Designing a nanobody against a sigma factor domain protein

The target is a protein from Eubacteriales that contains an RNA polymerase sigma factor 70 region 4 type 2 domain. The site is mostly helical, with some loops, and brings together charged, polar and aromatic residues from distant parts of the chain.

Target sequence: MTLADAIALAHRGETEGLTCLFEHTAPNIWMMAAVLGCPYIGTAVTQIYRRAWNEVSSLRSPSDLRVWIGRIAFDELLRQPEDIGRNIPALSGDSAEAYRVISGLPRQERTALLLLCGDGCSAPQAAEILSQPDIEIKRAMRRARQTIAAHMKQVGCTKTCNTAWLIAVLEEMRHVQADAAATELEQVLTCVQTGAEYREAEPSVQMEEPVPQMEDTQEKSGFFQKWFRSRRFG

The binder is a 116-residue nanobody (VHH) that starts as: QLQLVESGGGLVQAGGSMRLSCAASGSISKNIMGWHRQAPGKQRELVAAIRGTKLEYDDSVKGRFTISRDNTKNTVYLQMNSLKVEDTAVYYCARLGLFPSLRDYWGQGTQVTVSS

Folding the sequences together gives this model.
Amino acid sequence: MTLADAIALAHRGETEGLTCLFEHTAPNIWMMAAVLGCPYIGTAVTQIYRRAWNEVSSLRSPSDLRVWIGRIAFDELLRQPEDIGRNIPALSGDSAEAYRVISGLPRQERTALLLLCGDGCSAPQAAEILSQPDIEIKRAMRRARQTIAAHMKQVGCTKTCNTAWLIAVLEEMRHVQADAAATELEQVLTCVQTGAEYREAEPSVQMEEPVPQMEDTQEKSGFFQKWFRSRRFG
Amino acid sequence: QLQLVESGGGLVQAGGSMRLSCAASGSISKNIMGWHRQAPGKQRELVAAIRGTKLEYDDSVKGRFTISRDNTKNTVYLQMNSLKVEDTAVYYCARLGLFPSLRDYWGQGTQVTVSS
């Protein structure tokens, strides 16, 4: 299904359109939420996509999608308090070091980095998303790059920490975070489609002997089986 | 950057067995790992995948192939039993993105040839 087809379906109220838009955009929004220190990412992303669903008539074309979802996403995410230590990705090597310095940047700098390198926005597009002058976004990005480059040099990284390198780092973060959050992303989609409340995972539950839950196993198997059939060729 | 290297392919007679290995340059414990195959003139197809403890197989190999993972060695295996001539293909190991917007990582492939 093309994004144009998905938009047409979504305009008709067909949930297959929403599902396609979600699958193409939500992994990046999840990663950005984590880098911004959002404490309850699943709850926040559910709210983002409920707003997106309610406002989908204002999405005119695939070329508008990045700015359109970005306005909704950052309006929600920047209202959240920060809890950087809550959602640490399982990264390694240079990506783990990059995450450590990125997560310590001021929020304005993390936001600029995420839009320009994580989401592939131009500075005018990022300015439209944030309702800020693009000069402020460019300044924040410059400061972020300087801080990241200095840190990576200090820890012995020999690679040039240019824009292409930052894009690759954020791409790896997206892959790691979305793969780790697959069940959570599935719950988000279900909650948006049904109106049900998103339920955050409980903190570490100390067991008396944990009993394996057939529900959890069956749900994961059912989702994974559907995913497998969709990936059969390619 | 993650690198995947397959090994264990070769020539085997029909009815025989073979084990493929895929060594990853980093941790794969939290990822979807899969084995694809591509026969000459055919589309590349996913035949087995593992996510955590969950396994999925294409019907053409179910009961004959077993995917497994050793997270301490960052290695994925494909045990192939009761091999048929139709199983002849280049087999690729992959780390697979959950969503269309996520990148897949591919090995170079290893040839499996089943002779009658």
């Amino acid at each position: 299904m093309t994004l144009a087809d998905a938009i047409a379906l979504a305009h008709r109220g067909e949930t297959e359109g929403l599902t396609c838009l979600f699958e193409h955009t939500a992994p990046n929004i999840w990663m950005m939420a984590a880098v911004l220190g959002c404490p309850y990412i699943g709850t926040a992303v559910t709210q983002i996509y409920r707003r997106a669903w309610n406002e989908v008539s204002s999405l005119r074309s695939p070329s508008d999608l990045r700015v359109w979802i970005g306005r909704i996403a950052f309006d929600e995410l920047l209202r959240q308090p920060e809890d950087i230590g809550r959602n640490i990705p399982a990264l390694s090597g240079d990506s783990a070091e990059a995450y450590r310095v990125i997560s310590g940047l001021p929020r304005q700098e993390r936001t600029a980095l995420l839009l320009l390198c994580g989401d592939g926005c131009s500075a005018p597009q990022a300015a439209e998303i944030l309702s800020q002058p693009d000069i402020e976004i460019k300044r924040a990005m410059r400061r972020a790059r300087q801080t990241i480059a200095a840190h990576m040099k200090q820890v012995g990284c020999t690679k040039t920490c240019n824009t292409a390198w930052l894009i690759a780092v954020l791409e790896e973060m997206r892959h790691v975070q979305a793969d780790a959050a697959a069940t959570e992303l599935e719950q988000v989609l279900t909650c948006v489609q049904t109106g049900a409340e998103y339920r955050e995972a409980e903190p570490s539950v100390q067991m008396e002997e944990p009993v394996p839950q057939m529900e959890d196993t069956q749900e994961k198997s059912g989702f994974f089986q559907k995913w497998f059939r969709s990936r059969r060729f390619g | 950057q993650l690198q995947l290297v397959e090994s264990g392919g070769g020539l085997v007679q029909a009815g025989g067995s073979m084990r493929l290995s895929c060594a990853a340059s980093g941790s794969i414990s939290k990822n979807i790992m899969g084995w694809h195959r591509q026969a000459p003139g055919k589309q590349r197809e996913l035949v087995a995948a593992i996510r955590g403890t969950k396994l999925e197989y294409d019907d053409s190999v179910k009961g004959r192939f077993t995917i497994s993972r050793d997270n301490t060695k960052n290695t994925v295996y494909l045990q192939m039993n009761s091999l048929k001539v139709e199983d002849t293909a280049v087999y690729y190991c992959a780390r697979l993105g959950l969503f269309p917007s996520l990148r897949d990582y591919w090995g170079q492939g290893t040839q499996v040839t089943v002779s009658s």

Numbering is sequential along each chain, and CDR1, CDR2 and CDR3 are the binder's variable loops. Residues belong to the binder unless marked as the target's. Each variant is compared with the parent sequence, the best design so far. All structures and outcomes here are computed predictions, untested by experiment.

Q: Does Arg51Lys in CDR2 sacrifice binding strength?

A: No, predicted strength is about the same, and the parent sequence stays. Lysine keeps the positive charge, but neither design is placed reliably on the target, so contacts offer no explanation.

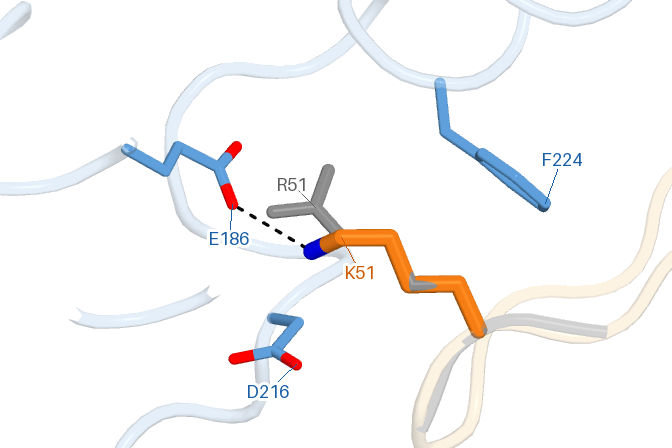
Arg51Lys near target Glu186, Asp216 and Phe224, with the parent laid onto the variant's pose, the old side chain gray, the new one orange and target residues blue. In every panel, a dashed line is a polar contact in that particular model; the text goes by what most predictions agree on, which may be fewer bonds.

Q: Does the variant with Ala49Ile in CDR2 and Leu98Asn in CDR3 hold on to the target more tightly?

A: Seemingly not; its predicted grip loosens, and both substitutions are dropped. One adds bulk and the other makes a hydrophobic side chain polar. With the binding geometry still uncertain, neither can be singled out.

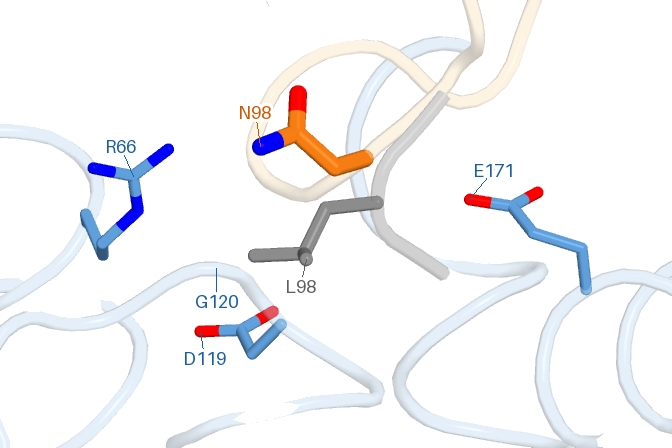
Leu98Asn near target Arg66, Asp119, Gly120 and Glu171, with the parent laid onto the variant's pose.

Q: What does Asp58Trp in CDR2 do to binding?

A: It enhances predicted binding and enters the parent sequence. Where the aspartate design has no dependable placement, this one settles with Trp58 against target Arg229 and Arg232. A broad aromatic ring suits arginine's flat charged group and aliphatic stem, so it may supply an anchor.

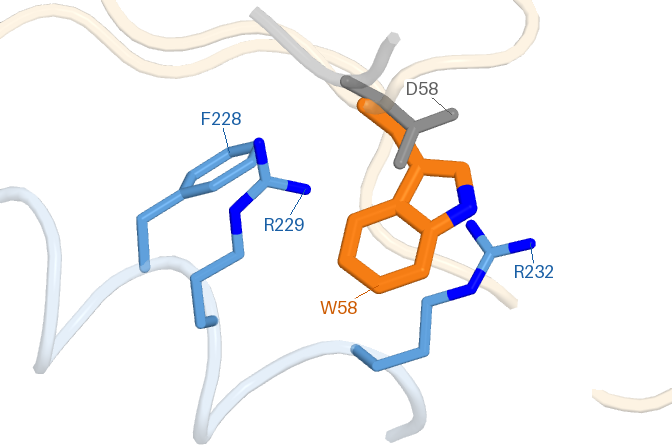
Asp58Trp with target Phe228, Arg229 and Arg232.

Q: Could Gly97Leu with Ser101His, both in CDR3, cost the binder some of its grip?

A: Yes, the modelled grip loosens, and the pair is discarded. In the parent, the Gly97 backbone hydrogen-bonds to target Trp227 and Arg231, while Ser101 grazes target Glu23, His24, Pro27 and Arg174. The variant has no reliable placement. Either larger side chain could crowd the loop, but their effects are not separated.

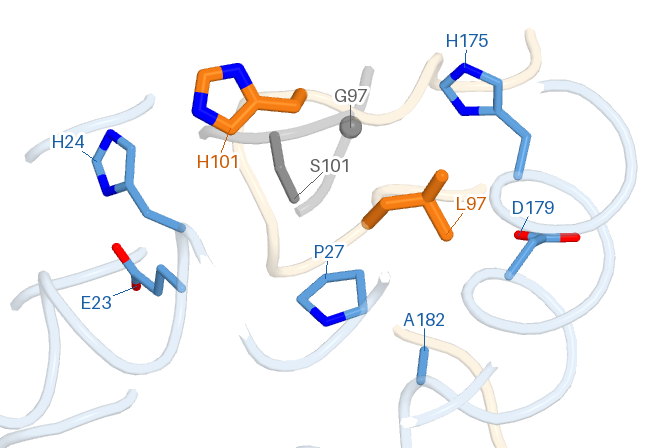
Gly97Leu and Ser101His with target Glu23, His24, Pro27, His175, Asp179 and Ala182.

Q: Is Ile32Val in CDR1 enhancing, neutral or detrimental for interface affinity?

A: Enhancing, by prediction, so it is carried forward. Valine rests against target Phe224 and Trp227 just as isoleucine does. Elsewhere, Leu98 gains contact with target Asp179, and Phe99 with target Ala182. Trimming one carbon may let CDR3 settle closer while preserving the hydrophobic fit.

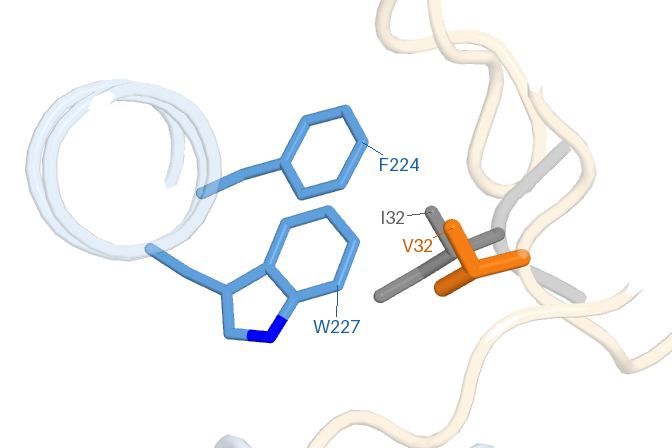
Ile32Val with target Phe224 and Trp227.

Q: If we swap in Tyr105Pro in CDR3, does the binder hold on any differently?

A: Yes, it is predicted to lose much of its hold, so Tyr105 stays. Tyrosine only brushes target Glu171 and His175, yet with proline the binder's position becomes uncertain. Proline restricts the backbone and removes its amide hydrogen, so a disturbed loop is a plausible cause.

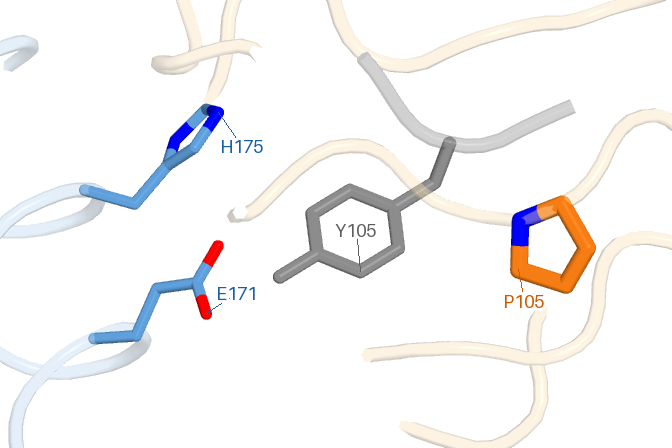
Tyr105Pro near target Glu171 and His175, with the variant laid onto the parent's pose.

Q: Does Ser27Glu in CDR1 sacrifice binding strength?

A: Yes, computed strength falls, and the variant is set aside. Serine lightly touches target Ser92, whereas glutamate finds no lasting partner. Leu46 gains contact with target Arg232, but Arg95 loses its salt bridge to target Glu172. That indirect loss may account for the result.

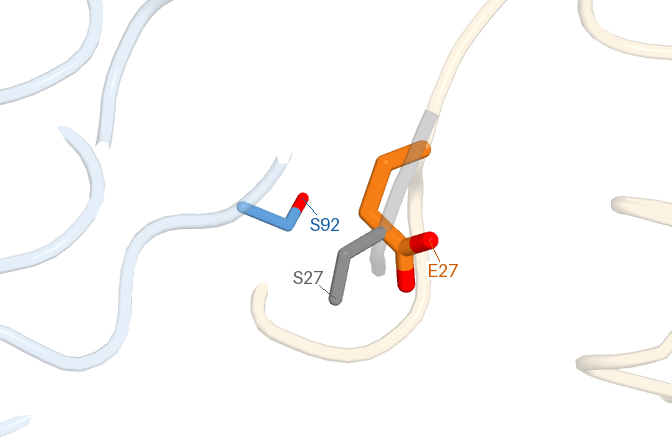
Ser27Glu with target Ser92.

Q: Does the Ser101Tyr variant hold on to the target more tightly?

A: Seemingly not; its modelled grip loosens, and serine remains. Serine lies against target His24. Tyrosine keeps that contact, reaches target Pro27 and Arg174, and hydrogen-bonds to the backbone of target Asn28. Leu46 also meets target Arg232, and Arg95 hydrogen-bonds to target His175. However, Phe99 leaves target Ala182 and Pro100 leaves target His24, suggesting that the ring gains its contacts at its neighbors' expense.

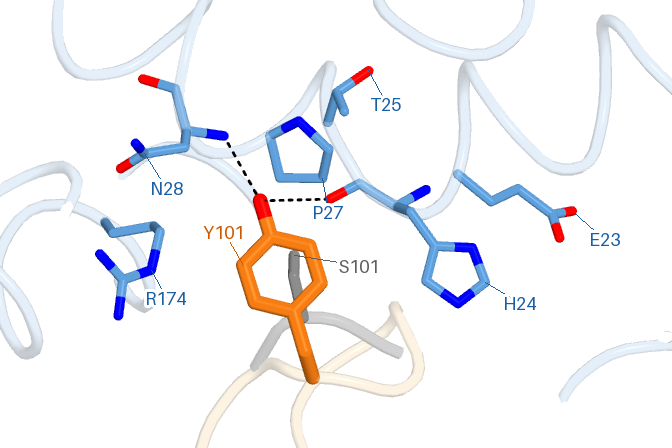
Ser101Tyr with target His24, Pro27, Asn28 and Arg174.

Q: What do Ala49Ile and Phe99Tyr together do to binding?

A: They greatly impair predicted binding, and neither is kept. In the parent, Ala49 sits against target Phe228, and Phe99 in CDR3 nestles among target Pro27, Ala178, Ala182 and Leu185. The variant cannot be placed with confidence. Isoleucine may be too bulky, or tyrosine's hydroxyl may not suit those nonpolar surroundings. Ala49Ile also appears in an earlier unfavorable pair, but is not tested alone.

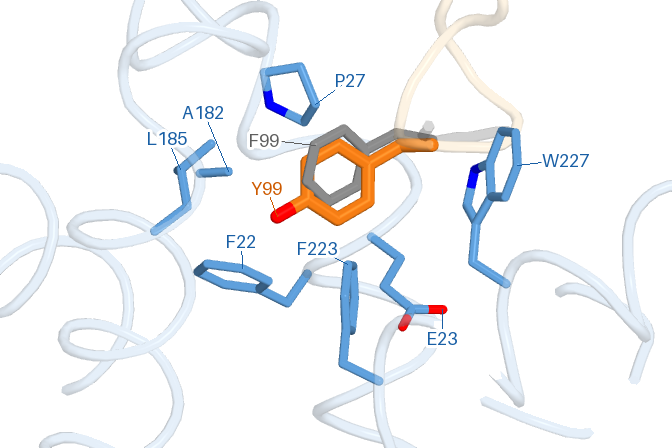
Phe99Tyr with target Phe22, Pro27, Ala182, Leu185 and Phe223.

Q: Could Lys54Phe in CDR2 cost the binder some of its grip?

A: No, the predicted grip stays much as before, and the parent sequence is unchanged. Lysine already leans on target Phe224. Phenylalanine adds target Thr217 and Ser221, but touching these small polar residues apparently brings little net benefit.

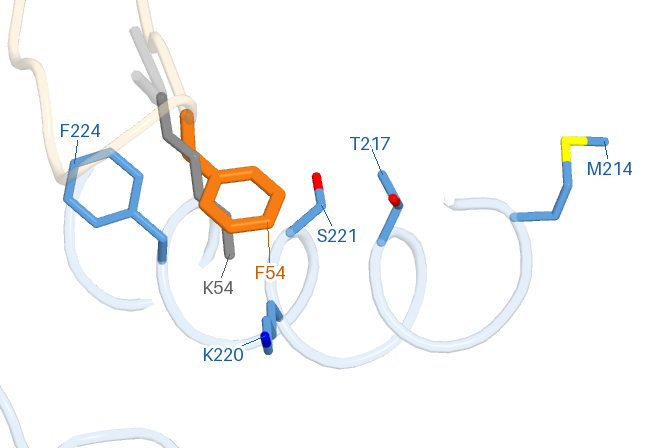
Lys54Phe with target Thr217, Ser221 and Phe224.

Q: Is Pro100His in CDR3 enhancing, neutral or detrimental for interface affinity?

A: Detrimental in the prediction, so proline stays. Proline contacts target Glu23 and His24, while histidine retains only the latter. Asn31 and Arg95 gain contacts with target Asp179, and Arg51 forms a salt bridge with target Glu186. But Lys30 leaves target Ala90, and Arg95 loses target Glu172 and His175. Proline's rigidity may hold the loop in a more useful shape.

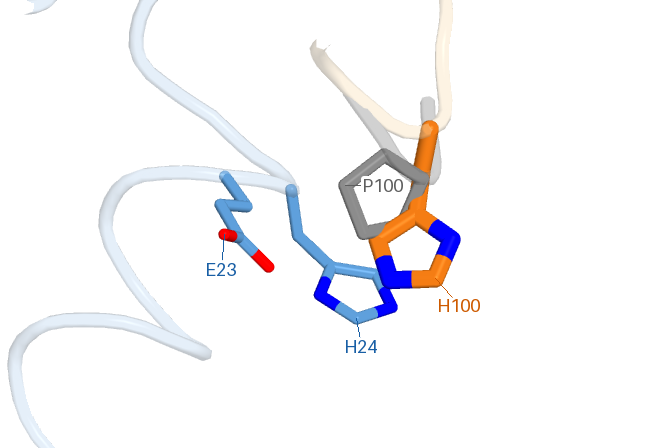
Pro100His with target Glu23 and His24.

Q: If we swap in Ser27Asp and Asn31Arg, both in CDR1, does the binder hold on any differently?

A: Yes, it is predicted to hold on better, and both join the parent sequence. Asp27, like serine, only skims target Ser92. Position 31 trades a hydrogen bond to target Asp179 for a salt bridge with target Glu172 and contact with target Val176. A long, positive side chain suits this acidic helix, though the gain can be credited only to the pair.

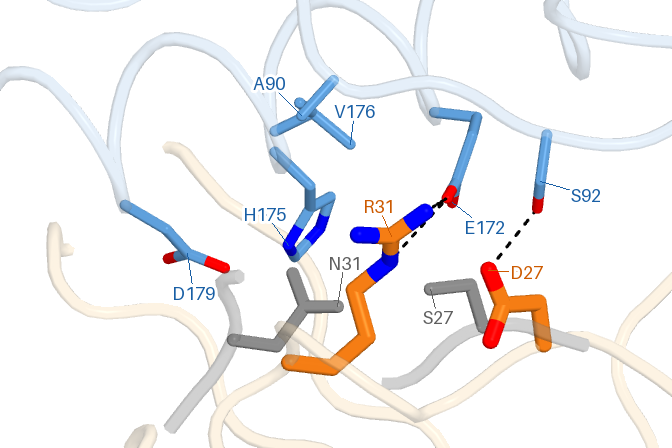
Ser27Asp and Asn31Arg with target Ser92, Glu172, Val176 and Asp179.

Q: Does Pro100Arg sacrifice binding strength?

A: Yes, predicted strength drops sharply, and the substitution is rejected. Proline rests on target Glu23; arginine forms a salt bridge with it and touches target His24. Arg31 gains a salt bridge to target Asp179, while Arg95 loses target His175. As with histidine, new charge pairs seem unable to make up for the loop shape that proline may provide.

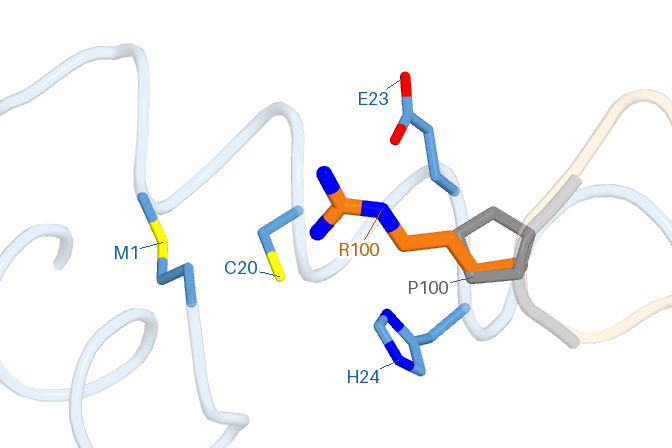
Pro100Arg with target Met1, Cys20, Glu23 and His24.

Q: Does Ser101Tyr, made in the parent that now carries Asp27 and Arg31, give a tighter hold?

A: Seemingly not; the computed grip loosens greatly, and serine is again retained. Tyrosine keeps serine's contact with target His24, adds a hydrogen bond to it, and bonds through its backbone to target His175. Arg51 and Arg103 gain salt bridges, and Phe99 exchanges target Ala178 for target Phe22. Arg95, however, loses target Glu172 and His175. Bulk here again appears to rearrange CDR3 unfavorably.

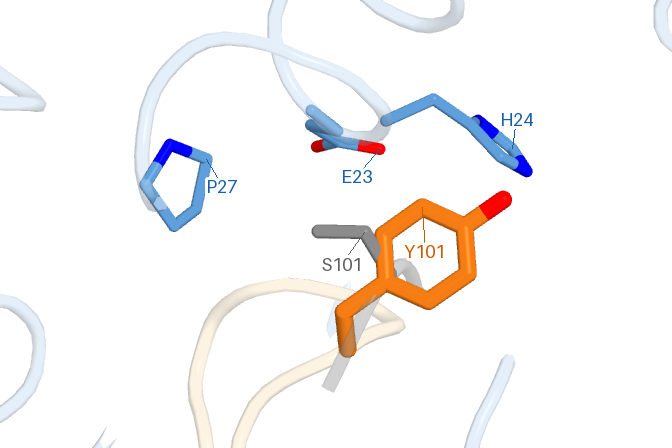
Ser101Tyr with target Glu23, His24 and Pro27.

Q: What does Leu98Met do to binding?

A: It impairs modelled binding, so leucine stays. Leucine lies against target Phe223 and Trp227. Methionine keeps both, reaches target Phe224 and makes a backbone hydrogen bond to target Trp227, while Val32 loses target Phe224. The longer, more flexible chain may compete with Val32 and cost more to hold still.

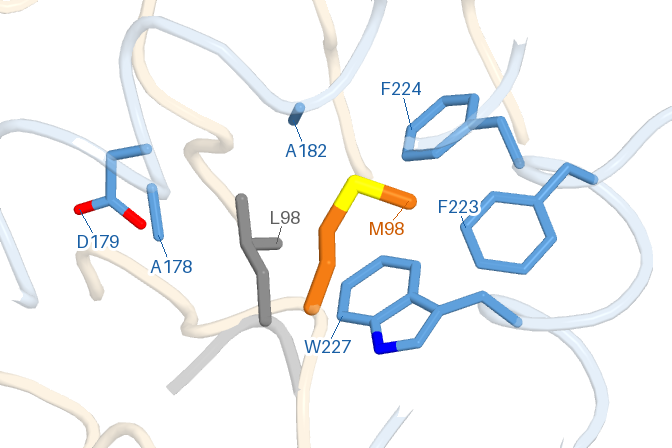
Leu98Met with target Phe223, Phe224 and Trp227.

Q: Could Arg51Pro cost the binder some of its grip?

A: No, the predicted grip tightens, and proline is adopted. Arginine touches target Phe224 and hydrogen-bonds to the backbone of target Asp179. Proline gives up that bond and sits against target Phe224 and Trp227. Target Phe224 also gains Leu98 as a partner while losing Val32, Lys54 and Glu56. A compact nonpolar ring plausibly suits this aromatic patch better than a long charged chain.

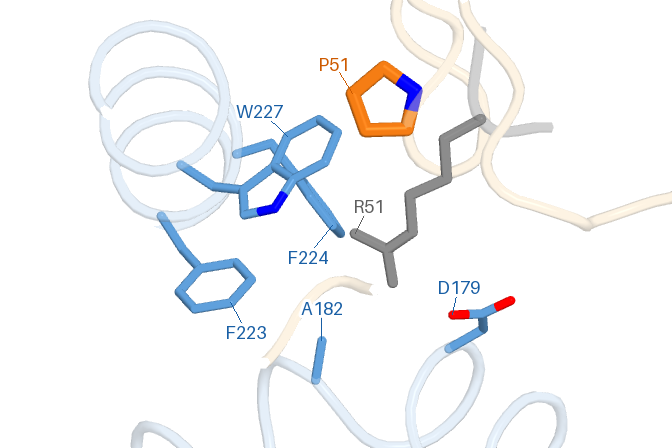
Arg51Pro with target Asp179, Phe224 and Trp227.

The best design overall carries Ser27Asp, Asn31Arg, Ile32Val, Arg51Pro and Asp58Trp. It is predicted to bind far better than the starting design, with moderate confidence in the modelled interface.

Final sequence: QLQLVESGGGLVQAGGSMRLSCAASGDISKRVMGWHRQAPGKQRELVAAIPGTKLEYWDSVKGRFTISRDNTKNTVYLQMNSLKVEDTAVYYCARLGLFPSLRDYWGQGTQVTVSS

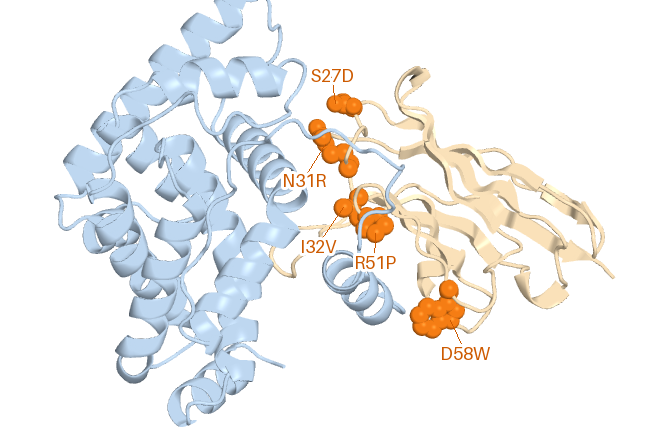
The whole final complex, with the target pale blue, the binder pale orange and the side chains that differ from the start as orange spheres.

The predictions favor compact nonpolar side chains against target Phe224 and Trp227, supplied by Val32, Pro51 and Leu98, and a large aromatic at position 58 against target Phe228, Arg229 and Arg232. Framework residues 43 to 46 extend this surface along the target's tail. Positive side chains complement the acidic helix, with Arg31 and Arg95 pairing with target Glu172, and Arg103 with target Glu171.

In CDR3, the predictions favor keeping Leu98, rigid Pro100, small Ser101 and Tyr105. The case for Gly97 and Phe99, as for Ala49 in CDR2, rests on paired substitutions and is less certain. The predictions disfavor glutamate at 27, tyrosine at 101, proline at 105, and histidine or arginine at 100. Above all, they caution against adding contacts that displace existing ones, particularly those between Arg95 and target Glu172 and His175.